The target is a DUF6482 family protein from Pseudomonas aeruginosa.

Target sequence: MNMQDLAGRVQAGHIDALHLVSLEGGIYVLEAQMGGRAYPVEDDLGQPVSLRSVEHARQVLRGLDRVPVSLVS

Starting nanobody, numbered sequentially along the chain: QVQLVESGGGLVQPGGSLRLSCAASGSLASIKRLGWYRQAPGKQRELVAHISSGGSTNYADSVKGRFTISRDNAKNTVYLQMNSLKPEDTAVYYCNEVRIDIFTGLPVDAKYYSSWGQGTQVTVSS

This is the structural model for those sequences.
Amino acid sequence: MNMQDLAGRVQAGHIDALHLVSLEGGIYVLEAQMGGRAYPVEDDLGQPVSLRSVEHARQVLRGLDRVPVSLVS
Amino acid sequence: QVQLVESGGGLVQPGGSLRLSCAASGSLASIKRLGWYRQAPGKQRELVAHISSGGSTNYADSVKGRFTISRDNAKNTVYLQMNSLKPEDTAVYYCNEVRIDIFTGLPVDAKYYSSWGQGTQVTVSS
């Protein structure tokens, strides 16, 4: 799903949680938990949204924090 | 993928002690914060103690001064020392990674976790 679809699904109550998944090189990708499944969150070009830091993640995810947002190992 | 296995539970009299172990299948150092949860019959799972990779600890008010969480990275094990046990400590005890909500700075509620071990039963009875 892309960021706009994610925002709509969060507002509709379909998203259980957002997970920051650590990758090599000190970056994170974003996954949405929905219906017991993990869905990658993508930009408008269909590429995985990548986050440089927790601070960057807070900036990108502002307004989506009605669901839990956490790093996962 | 690190798996966590709980052990050390048992039957003990009030005022007694037990030490629980949480053994990791991989490197425990990859887990930034690990915690002990408990679930009494008919109740929700609650976080009772947790410890960071740097050794910082936190306890629920109901167990402060009685329980001590510790971490041994060389043995890939986290311990919960439980002293002065009370009947209300009776529960199944679980260990799990403690996920911190990046907006609140607080642990994510246990109800949002999808994966748990078998746990270890602690029974405090006369």

All structures and binding effects described here are computed, and none has been measured in the laboratory.

## Variant 1

D101->N + F103->M + Y112->N, all in the nanobody's CDR3 loop, gives a predicted loss against the template, the best design so far and here the starting one. N101 trades a hydrogen bond to the backbone of target V69 for contact with target P68, which N112 only grazes where tyrosine lay against it. M103 keeps phenylalanine's target partners: R58, L61, D65 and V69. Binder R99 and I102 also lose packing, and no single replacement can be blamed.

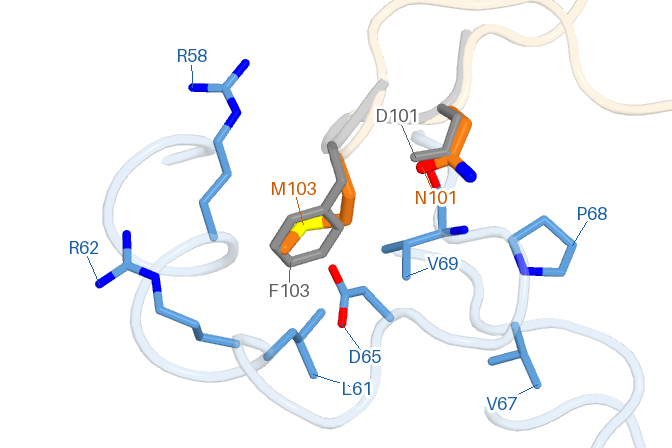
F103->M and D101->N near target R58, L61, P68 and V69, with old side chains gray, new ones orange and target residues blue. Dashes in these pictures mark polar contacts in a single prediction; the text goes by what most predictions agree on, which may be fewer bonds.

## Variant 2

With F103->W alone, computed binding goes down. Tryptophan keeps the same target neighbors and adds a hydrogen bond to the backbone of target V67, while binder R99 and D101 pick up packing. These richer contacts do not explain the loss.

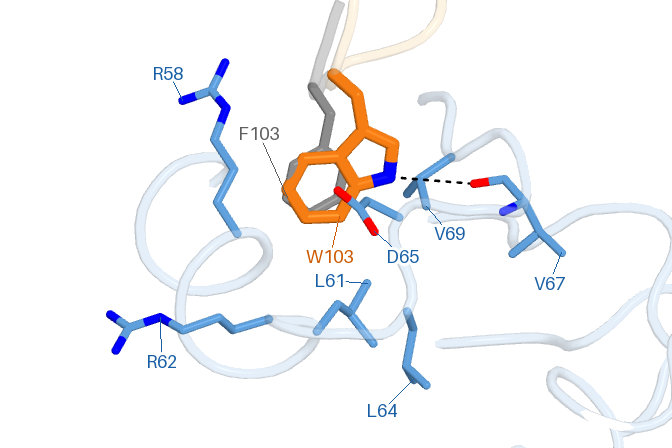
F103->W among target R58, L61, D65, V67 and V69.

## Variant 3

E97->Y + I100->N + I102->E makes the modelled interface deteriorate sharply, leaving no reliable binding pose. In the template, E97 hydrogen-bonds to target S73, I100 brushes the target's last strand, and I102 nestles against target V54, R58 and V69. Burying a charge beside those valines is probably costly, though the replacements are not separated here.

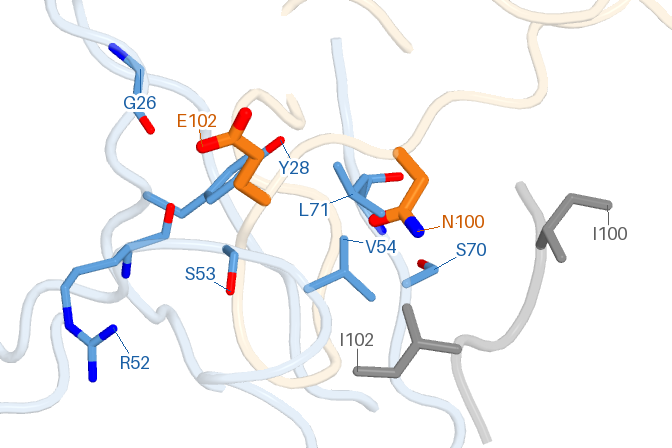
I102->E and I100->N, overlaid on the template's pose, near target V54, S70 and L71.

## Variant 4

V108->S is expected to reduce affinity greatly. This CDR3 valine rests against target P68, and with serine the nanobody's placement becomes uncertain. A small, polar side chain plausibly covers the proline ring poorly.

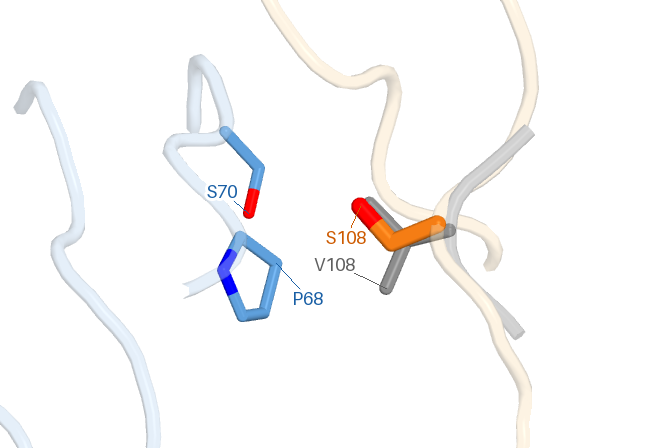
V108->S beside target P68 and S70.

## Variant 5

I102->Q brings a large predicted loss, with no dependable pose. Isoleucine fits between the target's helix (V54, R58) and strand (V69), while its backbone hydrogen-bonds to R58 and V69. Even an uncharged polar group seems unwelcome in this greasy spot.

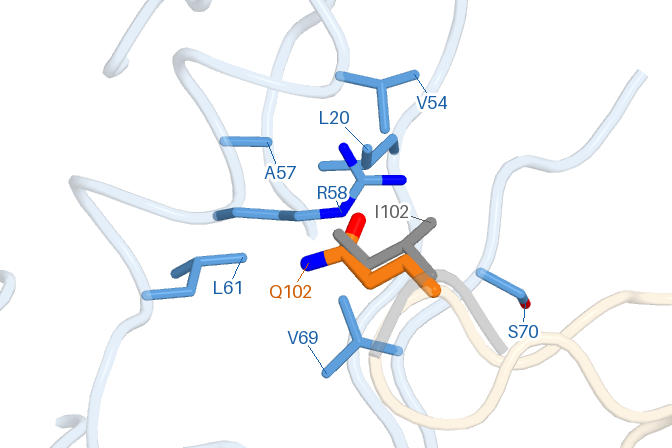
I102->Q, overlaid on the template's pose, among target V54, R58, L61 and V69.

## Variant 6

Computed binding falls steeply with V108->F, and the complex cannot be placed with confidence. Phenylalanine is hydrophobic like valine but much bulkier. Since serine also fails, the space beside target P68 appears to suit a compact nonpolar residue in this template.

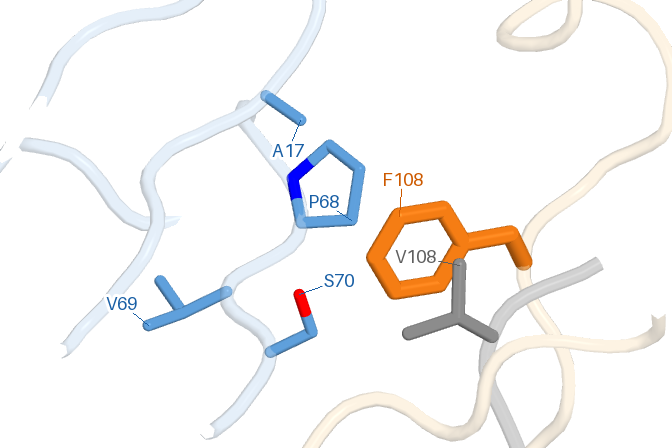
V108->F near target A17, P68 and S70.

## Variant 7

For F103->Y, the predicted loss is large and no trustworthy pose remains. The bigger tryptophan stays docked, so size alone is an unlikely cause. The added hydroxyl may point unfavorably into the patch around target L61 and V69.

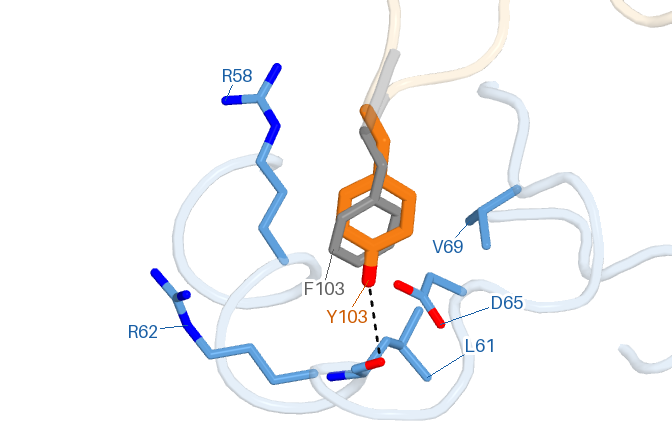
F103->Y facing target R58, L61, D65 and V69.

## Variant 8

D101->N + F103->W + Y112->L yields a predicted gain and becomes the template. N101 keeps the hydrogen bond to target V69 and adds contact with P68, while W103 again bonds to the backbone of target V67. L112 leaves P68 to lie against target D16, its backbone bonding to target Q33, and binder V108 also lets go of P68. Because W103 alone is unfavorable, the benefit seems to depend on one or both accompanying replacements.

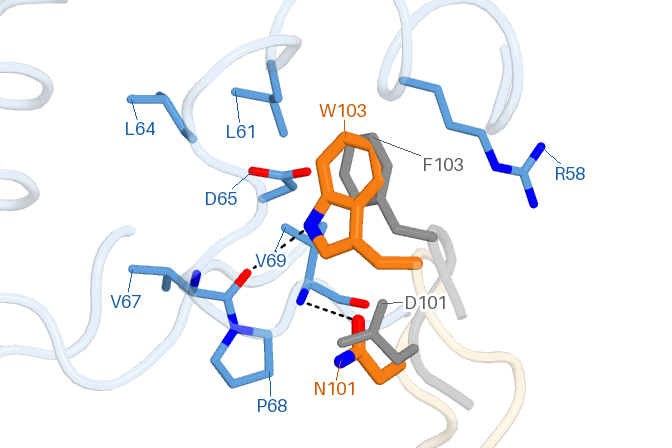
F103->W and D101->N near target R58, L61, V67, P68 and V69.

## Variant 9

The modelled interface deteriorates badly with E97->T + I102->V + L112->Y, and the pose becomes unreliable. Threonine may be too short to reach target S73, valine offers less bulk against target V54 and V69, and tyrosine displaces the leucine beside target D16. Any of these could contribute.

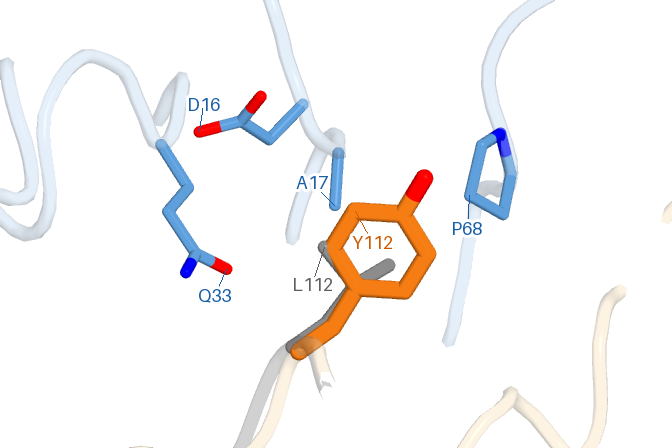
L112->Y, overlaid on the template's pose, near target D16, Q33 and P68.

## Variant 10

L106->R leaves computed binding essentially unchanged. Neither side chain at this CDR3 position makes lasting contact with the target, which probably explains why such different chemistry is tolerated. The template keeps leucine.

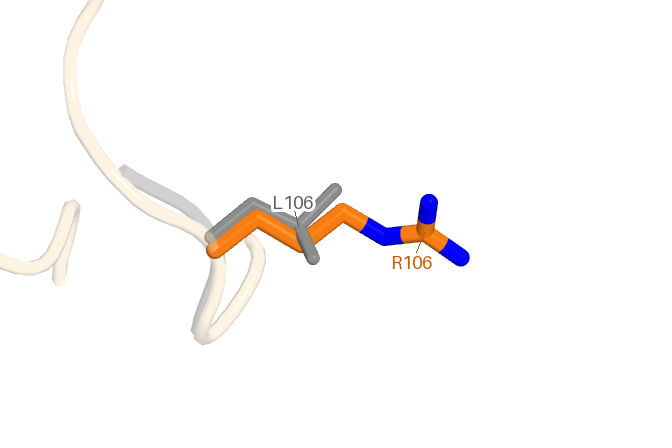
L106->R, with no target residue close enough to draw.

## Variant 11

R99->Q + N101->L + I102->L is expected to reduce affinity severely, and no convincing pose emerges. The template's R99 leans on target V72, N101 bonds to the backbone of target V69, and I102 fits against target V54 and V69. Leucine's side chain cannot hydrogen-bond at 101 and branches differently at 102, but the individual costs are unknown.

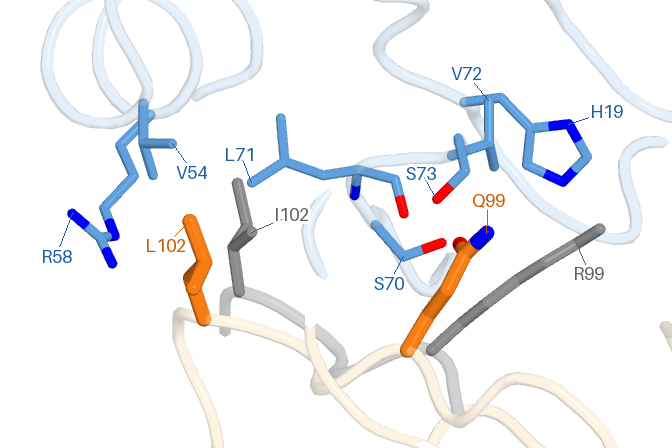
R99->Q and I102->L, overlaid on the template's pose, near target V54, R58 and V72.

## Variant 12

R99->Y causes a large predicted loss, leaving the binding position unresolved. Arginine's long, flexible chain lies along target V72, a fit that a rigid ring may be unable to copy. The lost positive charge could also matter.

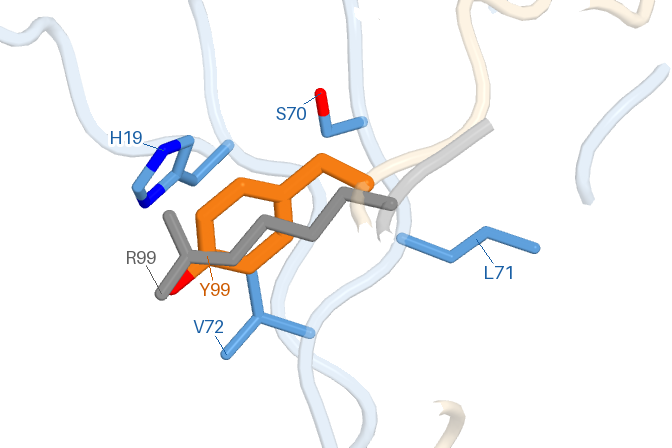
R99->Y near target H19, S70 and V72.

## Variant 13

With K32->E, in CDR1, computed binding goes up, and the replacement joins the template. Neither residue touches the target consistently, and binder L112 loses its backbone bond to target Q33, so the contacts do not account for the gain. The charge reversal may act at a distance or influence the nanobody's own loops.

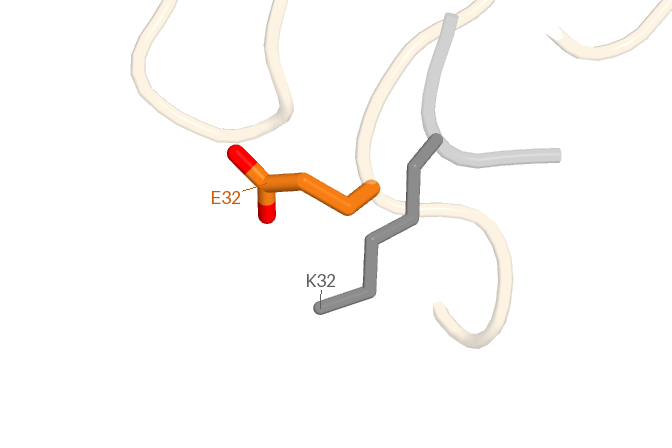
K32->E, with no target residue within drawing range.

## Variant 14

I102->P sends computed binding far down, with no credible pose. Isoleucine contacts target V54, R58 and V69 and pairs backbone to backbone with V69. Proline lacks a backbone NH and restricts the loop's shape, so it probably disturbs both pairing and packing.

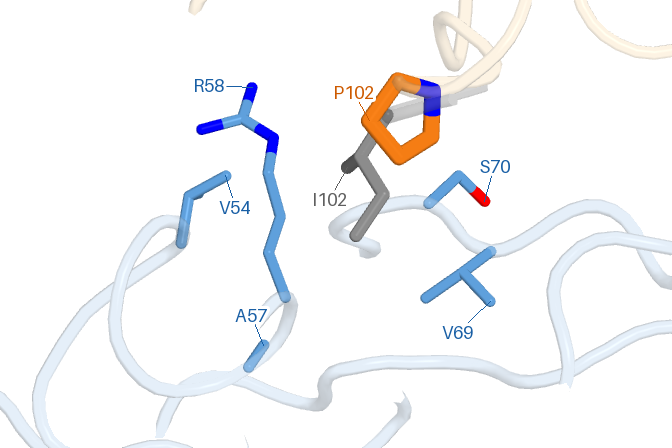
I102->P, overlaid on the template's pose, among target V54, R58 and V69.

## Variant 15

S114->K makes no appreciable predicted difference and is not carried forward. This CDR3 serine has no stable target partner, and lysine merely skims target Q33 and G36. Binder L112 regains its bond to Q33, apparently to little effect.

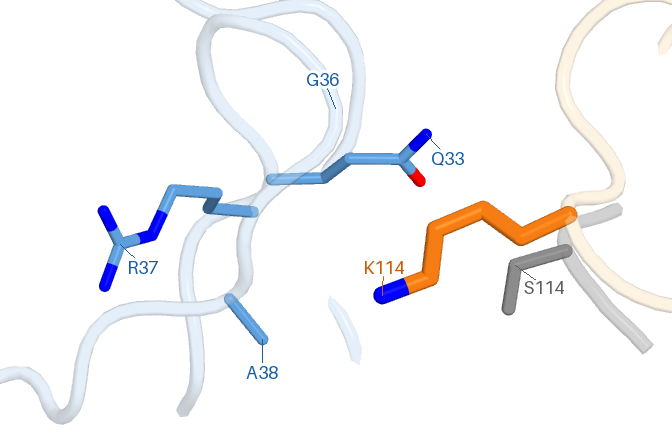
S114->K near target Q33 and G36.

## Variant 16

Under N101->D + G105->L + S114->K, the modelled interface deteriorates greatly and the pose is in doubt. K114 alone is neutral, which points toward the other replacements. Aspartate puts a charge beside target P68 and V69, although the starting design accommodates it. Leucine replaces a glycine that lacks steady target contact but may help CDR3 turn.

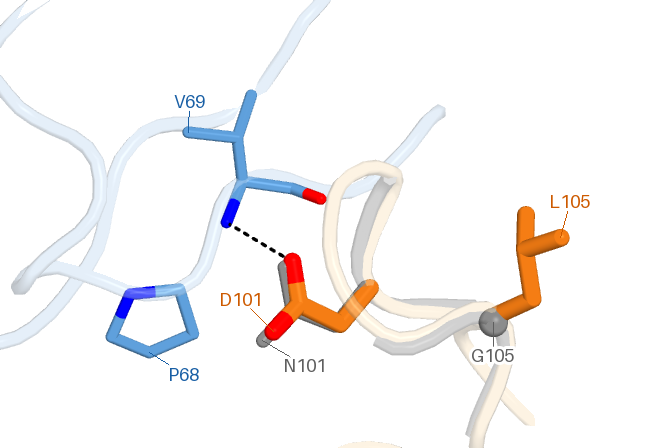
N101->D and G105->L, shown with target P68 and V69.

## Variant 17

G105->D is expected to enhance affinity and enters the template. Where glycine has no regular partner, aspartate forms a salt bridge with target R58, the arginine that binder I102 and W103 also touch. As the only replacement, it earns the credit, most likely through this charge pairing.

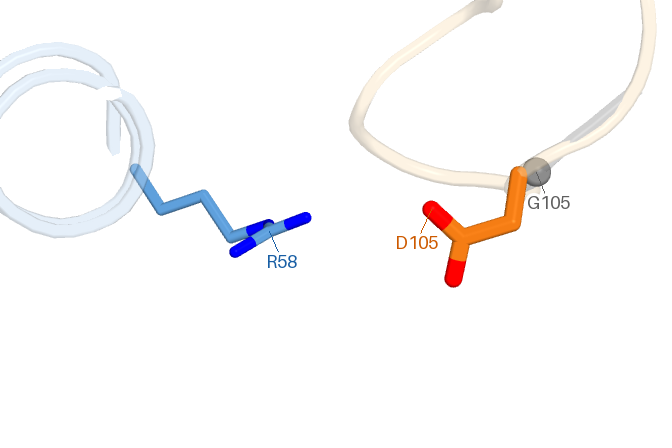
G105->D beside target R58.

## What the target wants

The best design is variant 17, carrying K32->E + D101->N + F103->W + G105->D + Y112->L. Its predicted binding is far better than the starting design's, and its interface is modelled with confidence.

Final sequence: QVQLVESGGGLVQPGGSLRLSCAASGSLASIERLGWYRQAPGKQRELVAHISSGGSTNYADSVKGRFTISRDNAKNTVYLQMNSLKPEDTAVYYCNEVRINIWTDLPVDAKLYSSWGQGTQVTVSS

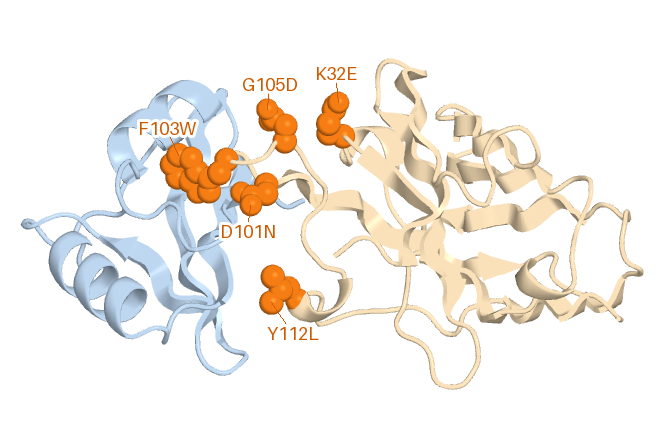
The final complex, with the target pale blue, the binder pale orange and side chains that differ from the start as orange spheres.

The predictions favor a CDR3 that covers the hydrophobic patch between the target's helix and last strand while hydrogen-bonding to exposed backbone. Binder position 102 wants isoleucine against target V54, R58 and V69, since every variant altering it fares much worse. Position 103 suits a large hydrophobic ring beside target L61, with tryptophan favored only in the company of N101 and L112. Position 101 is best served by a small polar side chain bonding to target V69.

Around this core, the models favor aspartate at 105 to pair with target R58, arginine at 99 along target V72, and glutamate at 97 bonding to target S73, though 97 is never varied alone. Glutamate at 32 helps without direct contact, while 106 and 114 tolerate the positive charges tried.

The predictions argue against polar residues or proline at 102, tyrosine at 99 or 103, and serine or phenylalanine in place of V108, the last tested only while that valine still touches target P68.